# A minibinder against the strands and helices of a DUF2313 domain

A surface that mixes charged and greasy side chains poses an awkward problem: a binder has to cover the nonpolar groups without stripping water from charges it cannot satisfy. The site on this DUF2313 domain-containing protein is such a surface, with aspartates and glutamates set among aliphatic residues on its strands, and arginines on the helices nearby.

The target sequence: MNDTLRNLGKDELVELLEIYAKNLIALDGTWFQSLEREEGMDTAVRHDIEAWRRFSVSEARRIKKFLGLDERPGIEGLARALALRCQSAANVDEILVEGDELTYRIVDCRVQNARKRKGMGFHPCRSVGVVEYGVFAESIDDRISCECLSCFPDMTDDSCNCAWKFTLKA

The starting design, a 68-residue minibinder: GLELQIGRYTVLVNYLPFEYGGKNYLILDVFGAKGYLMKRMAIEATDDLAEIRRVAEEIVERVARHER

Folding the sequences together gives this model.
């Protein structure tokens, strides 16, 4: 770690992490949009699914190690892990833990906002998100399953951009 | 950020440094007695500390009911 980072204060480091999260999401978006433009939406989505399948495992493992989580930390461990994803730093999100269930909502999504401003169609996130969130949760605790509550193109809740439910199974 | 203690729950309140969809947000994180995140909620930013406390108390009451 370089001396420049070590000399930043806590609030400066938090802001920098949010900038890094935005940059990561932006870089992902430039690759996605290049494929979308050159090869069409179906091809872009197919590649995005495979990228997130692999990335989500790595991301979960790194966060789990950083937090020192047990092998099976349950829903509370998942909540801590979700709160530290770059998605949480780049978006406005909400987390609700209710017993063996967790509801995760993205209230304001950077990706969908950018596409709306550009007059583009919505990103059809459901098929990517099922893999992304499913694999992430399973990598935190192999007893956790994920279902989509609402996500483009299958929106059921207009109060957020997408919503996901995680359940701890025996 | 602001820290509130409401019963056995700790509520951390932080402003997001960026606008999202033309709005500024506060994030309220509710931690249980074990220190685990129980709820994260976003509200439109306000400087009204009494309003922030009322919202935090309402959220904690809801969390406490579900923990029963």
């Amino acid at each position: 770690m370089n001396d420049t980072l070590r000399n930043l204060g806590k609030d400066e480091l938090v802001e920098l992490l949010e900038i890094y999260a935005k940059n990561l999401i932006a870089l992902d978006g430039t690759w996605f949009q290049s494929l979308e433009r050159e090869e069409g939406m179906d091809t872009a989505v197919r590649h995005d699914i495979e990228a997130w399948r692999r990335f989500s495992v790595s991301e979960a493992r790194r966060i789990k190690k950083f937090l020192g989580l047990d092998e099976r930390p349950g829903i509370e461990g998942l909540a801590r892990a979700l709160a530290l994803r770059c998605q949480s730093a780049a978006n406005v999100d909400e987390i609700l833990v209710e017993g063996d269930e967790l509801t995760y909502r993205i209230v304001d999504c950077r990706v969908q906002n950018a596409r709306k401003r550009k007059g583009m169609g919505f990103h059809p996130c459901r098929s990517v998100g099922v893999v992304e969130y499913g694999v992430f949760a399973e990598s935190i605790d192999d007893r956790i399953s994920c279902e989509c509550l609402s996500c483009f193109p299958d929106m059921t809740d207009d109060s957020c951009n997408c919503a996901w439910k995680f359940t701890l199974k025996a | 950020g602001l820290e509130l203690q409401i019963g056995r729950y700790t509520v951390l309140v932080n402003y997001l440094p960026f606008e999202y969809g033309g709005k500024n947000y506060l994030i309220l994180d509710v931690f249980g007695a074990k220190g685990y995140l129980m709820k994260r909620m976003a509200i439109e930013a306000t400087d009204d500390l009494a309003e922030i406390r009322r919202v935090a108390e309402e959220i904690v009451e809801r969390v406490a009911r579900h923990e029963r």

Every structure and binding effect here is predicted by computation, and none has been measured at the bench. Each variant is made from the best design so far, called the reference, and is compared with it.

## The loop between binder strands 2 and 3, and the strands around it

The first variant carries G21->S, in a binder loop. The starting design cannot be placed on the target with confidence, so the glycine has no contacts to describe. Against the target, G21->S makes for a far better predicted binder, and this variant becomes the reference. The serine forms a hydrogen bond with target D108. A small hydroxyl suits a carboxylate, and replacing glycine probably also limits the loop's freedom.

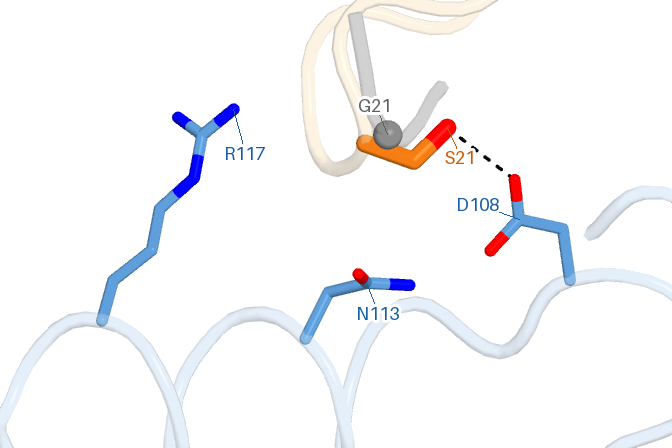
G21->S beside target D108, N113 and R117, with the old side chain in gray, the new one in orange and target residues in blue. Only one of the repeated predictions is pictured each time, with dashes for its possible hydrogen bonds; some don't hold up in repeat predictions, and the text doesn't count them.

M38->Y lies on binder strand 4, where the methionine's backbone is hydrogen bonded to that of target V97. After M38->Y, the binder is predicted to hold on more loosely than the reference does, so methionine stays. The backbone bond survives, and binder R62 gains a salt bridge with target E98. These contacts do not explain the loss, though a rigid ring may be awkward beside the paired strands.

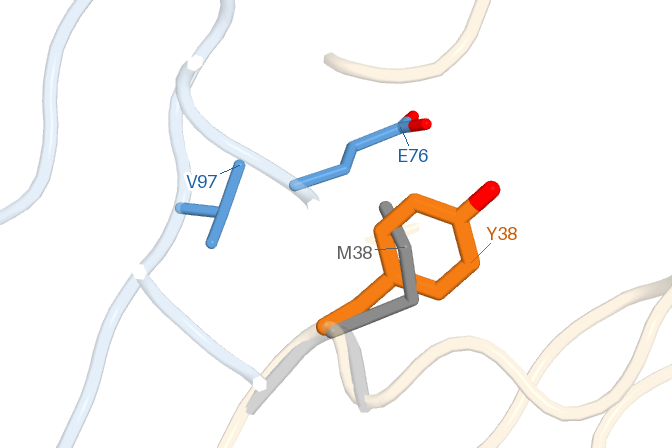
M38->Y, shown with target E76 and V97.

Back in the loop, Y20->W replaces a tyrosine that lies against target R110 and N113, hydrogen bonds to R110, and makes a backbone hydrogen bond with target R117. Once Y20->W is made, the binder is expected to grip about as tightly as the reference, which keeps its tyrosine. Tryptophan loses the hydrogen bond to R110 but retains the other contacts and spreads onto target A114 and R117. The wider packing plausibly makes up for the lost bond.

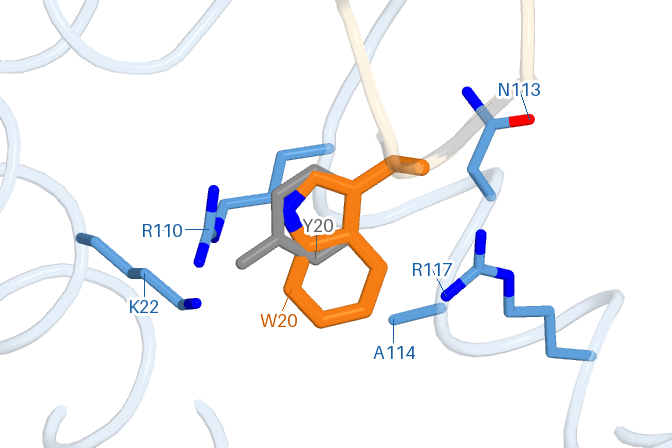
Y20->W among target K22, R110, N113, A114 and R117.

F18->D changes a residue on binder strand 2 whose ring nestles among target N91, V92, D108, C109 and R110. With F18->D, the modelled binder grips the target far worse, and the mutation is dropped. The ring's packing is gone and the new carboxylate sits near target D108, although binder Y20 gains contact with target R117. The variant probably pays both for lost nonpolar burial and for bringing like charges together.

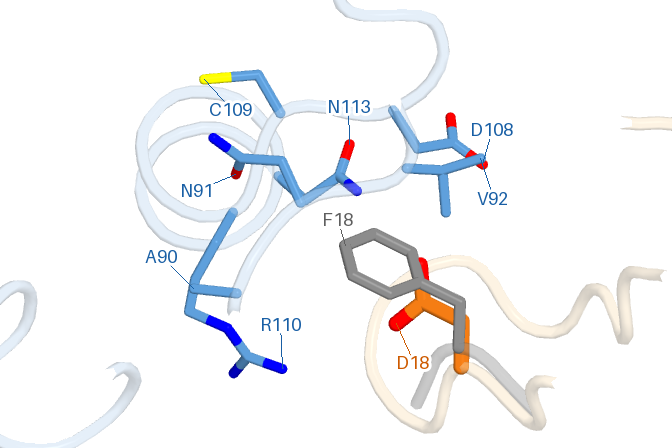
F18->D with target A90, N91, V92, D108, C109, R110 and N113.

On strand 4, R40->Y replaces an arginine that forms a salt bridge with target D93 and a hydrogen bond with target S88. It also lies along target D93, E94 and I95, pairing its backbone with that of I95. The R40->Y change is predicted to hurt binding badly, so arginine stays.

Tyrosine keeps the packing and the backbone bond, and hydrogen bonds to D93, but the salt bridge and the S88 bond disappear. Binder M38 also loses its backbone bond to target V97, and binder H66 trades a hydrogen bond to target E98 for contact with target G99. New contacts from binder Y25 to target V107 and binder R62 to target E98 do not compensate. The position seems to need arginine's charge and reach.

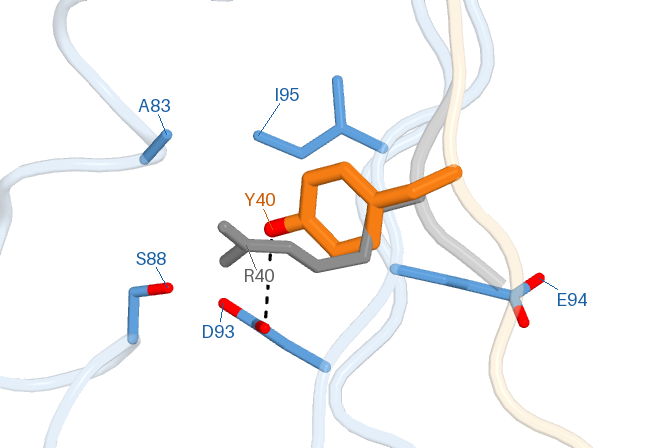
R40->Y facing target A83, S88, D93, E94 and I95.

L16->G removes a side chain on binder strand 2 that only grazes target N91 and V92. With L16->G applied, predicted binding is greatly reduced, and the reference stands. Glycine makes no lasting contact. Binder P17 settles against target A90 and N91, and binder Y25 against target V107, but binder F18 comes away from target N91, V92 and D108. The leucine probably helps hold the strand and its phenylalanine in position, a job for which flexible glycine is poorly suited.

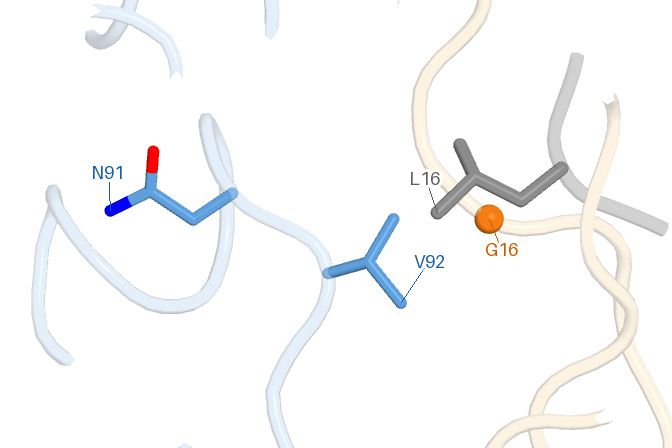
L16->G next to target N91 and V92.

## Binder strands 3 and 4

M41->K alters a strand 4 methionine that just brushes target E94. Against the target, M41->K makes for an essentially unchanged binder in the prediction, and it is not carried forward. The lysine does form a salt bridge with E94. Such a pair may earn little if its attraction only repays the cost of shedding water and ordering a long side chain.

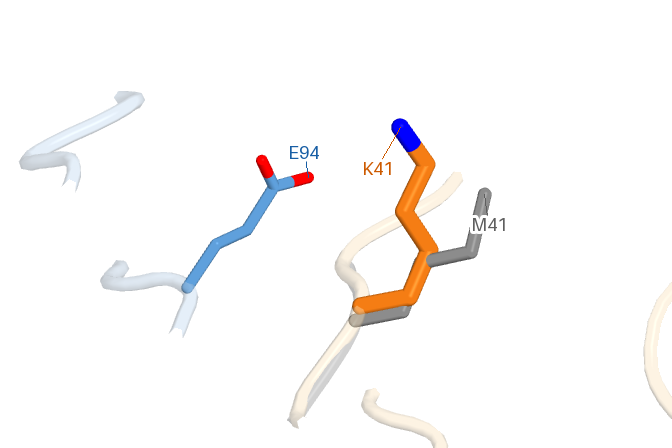
M41->K beside target E94.

F31->Y adds a hydroxyl to a strand 3 ring that has no consistent contact with the target. After F31->Y, the binder is computed to hold on about as tightly as the reference, so phenylalanine remains. The tyrosine also stays clear of the target, which probably accounts for the result. The salt bridge from binder R62 to target E98 appears again, without evident benefit.

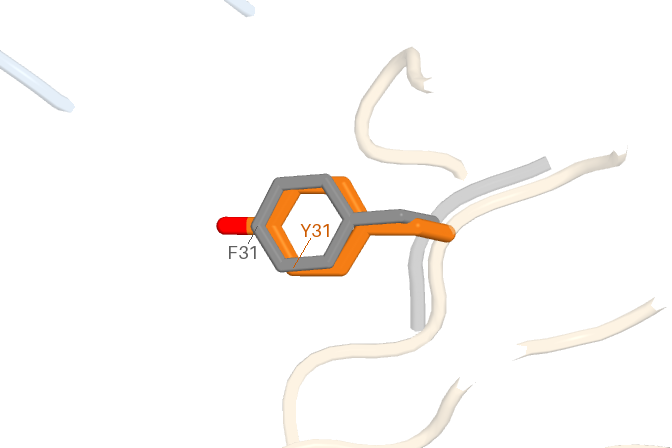
F31->Y, with no target residue close enough to be drawn.

## Binder loop positions and the strand pairing

S21->D replaces the loop serine that hydrogen bonds to target D108. Once S21->D is made, the binder is expected to grip far more loosely than the reference, and serine is retained. This variant has no reliable placement on the target, so its contacts cannot be read. Repulsion from D108 is a reasonable inference. Neither glycine nor a charged aspartate offers the side-chain hydrogen bond donor that serine does.

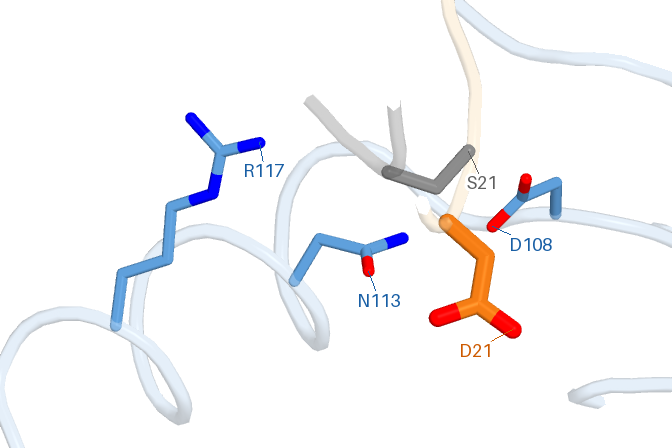
S21->D, with the variant laid onto the reference's pose beside target D108, N113 and R117.

M38->I puts a branched side chain at the position whose backbone pairs with target V97. With M38->I, the modelled binder grips the target about the same, and the reference is unchanged. The backbone bond persists, while binder Y36 loses its contact with target E76 at no apparent cost. Isoleucine is comfortable in a strand and seems to fit here more easily than tyrosine does.

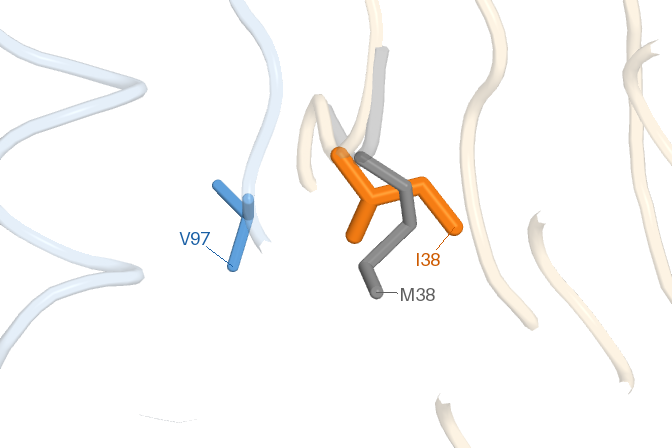
M38->I alongside target V97.

E19->Q removes the charge from a binder loop residue that makes a backbone hydrogen bond with target R117. The E19->Q change is predicted to be neutral for binding and is not kept. Glutamine has no persistent contact with the target, which suggests that neither the negative charge nor that hydrogen bond is essential.

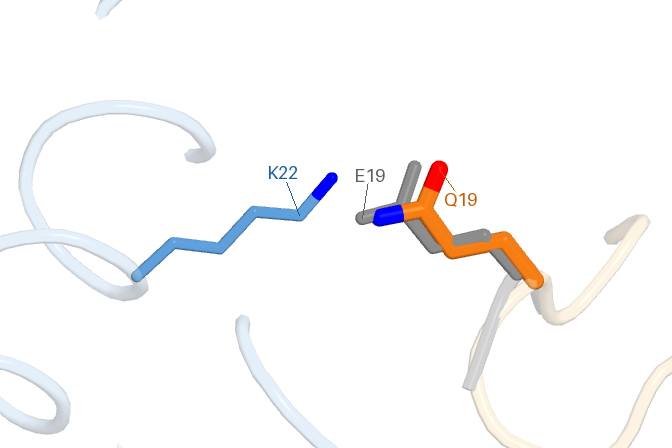
E19->Q, shown with target K22.

E19->N replaces the same glutamate, with its backbone bond to target R117, by a shorter amide. With E19->N applied, computed binding is reduced, so glutamate stays. Asparagine makes only glancing contact with R117, and binder F18 loses touch with target C109. Since glutamine also gives up the charge and the bond, the likelier cause is asparagine's shorter reach or different backbone preferences, which could disturb the neighbouring ring.

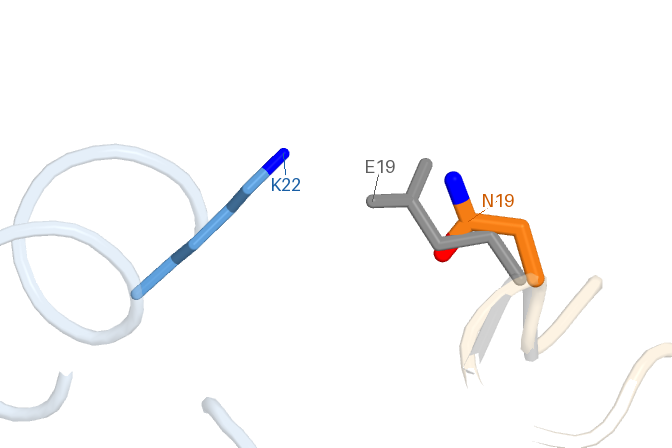
E19->N, shown with target K22.

M38->V shortens the methionine that pairs through its backbone with target V97. Against the target, M38->V makes for a binder of much the same predicted strength, and methionine is retained. The backbone bond is again intact. With methionine, isoleucine and valine all acceptable and tyrosine worse, this position appears to suit aliphatic side chains of various lengths.

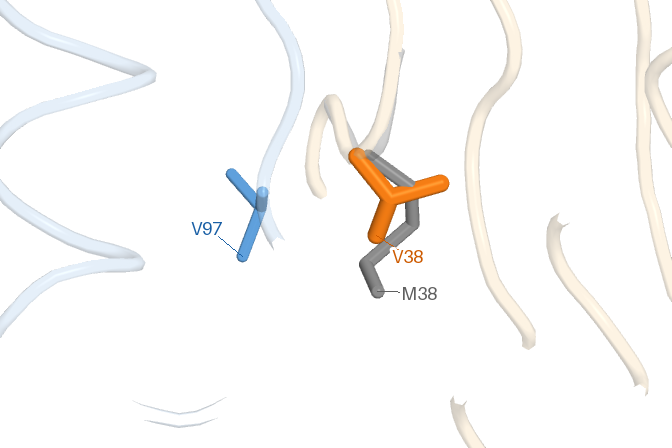
M38->V alongside target V97.

R40->W replaces the arginine that bonds to target S88 and D93, runs along the target strand and pairs with the backbone of target I95. After R40->W, the binder is predicted to hold on far more loosely than the reference, and the mutation is discarded. Tryptophan only skims target E94 and I95, making none of the arginine's polar bonds.

Binder F18 also loses contact with target C109, and binder Y20 with target N113, although binder R62 pairs with target E98. Both aromatic replacements lack a positive charge for target D93, which supports the idea that bulk cannot substitute for that pairing.

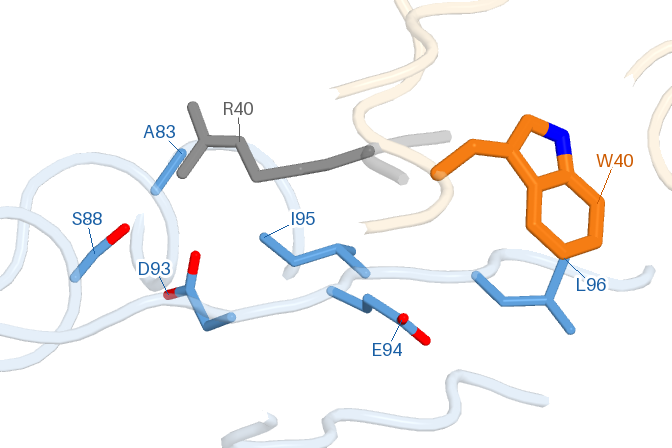
R40->W facing target A83, S88, D93, E94, I95 and L96.

## From binder strand 3 into strand 4

K23->R exchanges one basic residue for another on strand 3, where the lysine has only marginal contact with target D108. Once K23->R is made, the binder is expected to grip about as tightly as the reference, so lysine stays. Arginine engages D108 no more closely. With the charge conserved and no new bond formed, there is apparently little to separate them.

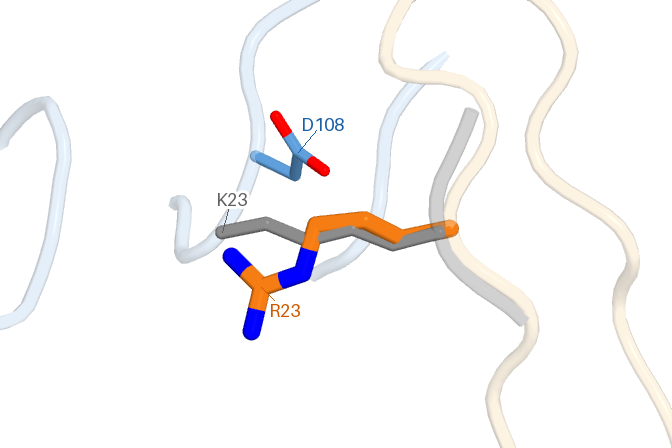
K23->R near target D108.

G32->N gives a side chain to a binder loop position with no regular target contact. With G32->N, the modelled binder grips the target better, and this variant, which also carries S21, becomes the reference. The asparagine itself stays out of the interface, but binder M38 now rests against target V97. The benefit is probably indirect, perhaps through a loop shape that seats strand 4 more closely, though the contacts do not establish this.

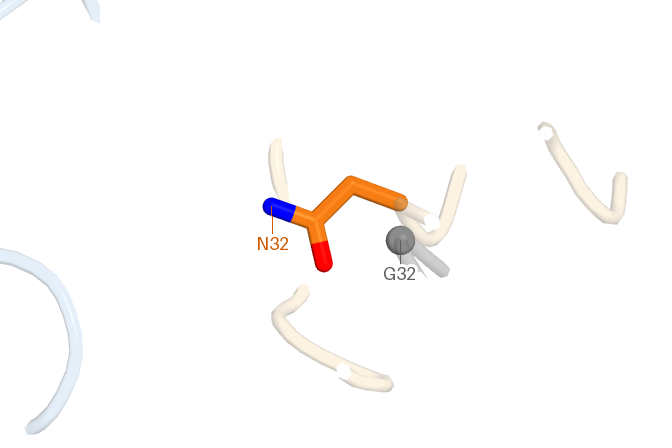
G32->N, with no target residue near enough to be shown.

M41->K is now made in the background containing N32, where the methionine still only brushes target E94. The M41->K change is predicted to be neutral for binding and is left out. Lysine again forms the salt bridge with E94, this time also lying near the positive charge of target R105. Repulsion might offset some attraction, but the earlier lysine variant is neutral without that close approach, so the simpler reading is that this bridge adds little.

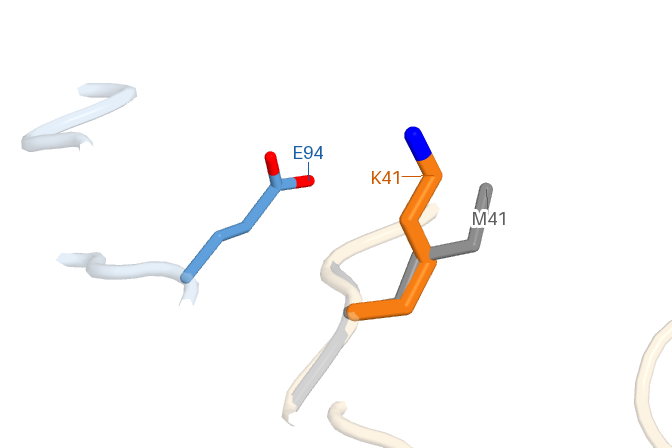
M41->K in the N32 background, beside target E94.

K39->A trims a strand 4 lysine that leans against target L96. With K39->A applied, predicted binding is enhanced, and the mutation joins the reference. Alanine keeps the contact with L96, and binder M41 closes up against target E94. A methyl group may be enough for the leucine, sparing the cost of holding a long, charged chain beside it.

The other shifts are mixed, so that explanation is tentative. Binder F18 loses contact with target C109, binder R40 with target E94, and binder H66 gives up its hydrogen bond to target E98. Binder E67 also approaches the like charge of target E76.

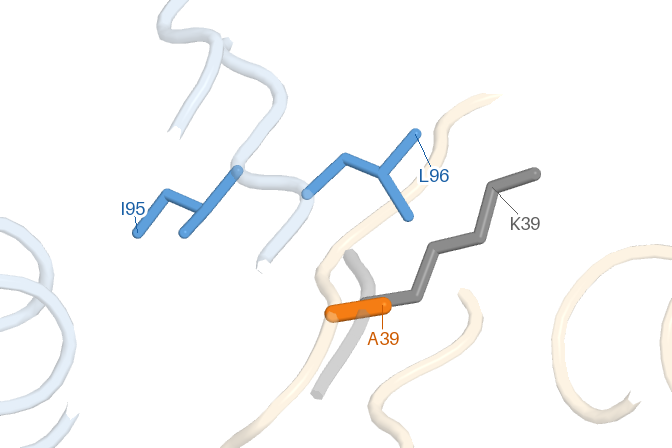
K39->A with target I95 and L96.

## The whole interface

The best design of the series carries G21->S + G32->N + K39->A. It is predicted to bind far better than the start, and its interface is modelled with confidence.

Its sequence: GLELQIGRYTVLVNYLPFEYSGKNYLILDVFNAKGYLMARMAIEATDDLAEIRRVAEEIVERVARHER

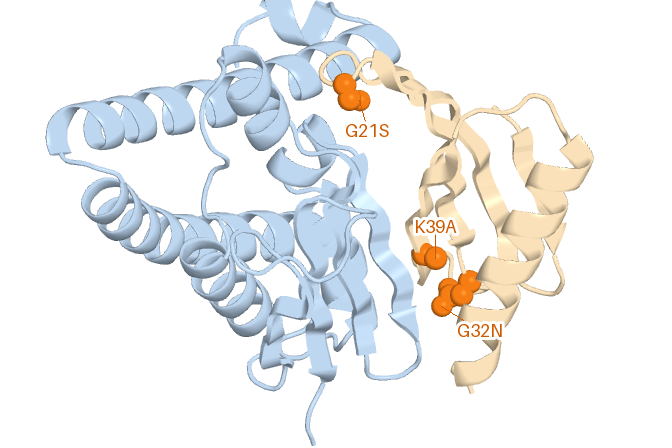
The whole final complex, with the target in pale blue, the binder in pale orange and the side chains that differ from the start as orange spheres.

In one region, binder strand 4 runs alongside a target strand, with backbone bonds from binder M38, R40 and A42 to target V97, I95 and E94, respectively. Around it, binder Y36 lies against target E76 and R80, while binder R62 and H66 meet target E98.

In the other region, binder F18 covers target N91, V92, D108 and R110, and binder S21 and Y25 both hydrogen bond to target D108. Binder Y20 rests on the target helix bearing R110, N113 and R117, and binder E19 forms a salt bridge with target K22.

The predictions favor a binder with phenylalanine at 18, leucine at 16 as its likely support, a small neutral hydrogen bond donor at 21, and arginine at 40 to meet target D93 and S88. They also prefer alanine to lysine at binder position 39, and asparagine to glycine at 32. There is latitude elsewhere in the binder: tyrosine or tryptophan at 20, glutamate or glutamine at 19, and methionine, isoleucine or valine at 38. The mutations tried at 23, 31 and 41 make little difference, even where they add a salt bridge.

The predictions argue against aspartate at binder positions 18 and 21, near target D108, as well as aromatic rings at binder positions 38 and 40, asparagine at 19 and glycine at 16. They favor keeping the strands paired and the phenylalanine well seated, with a complementary partner for each of target D93 and D108.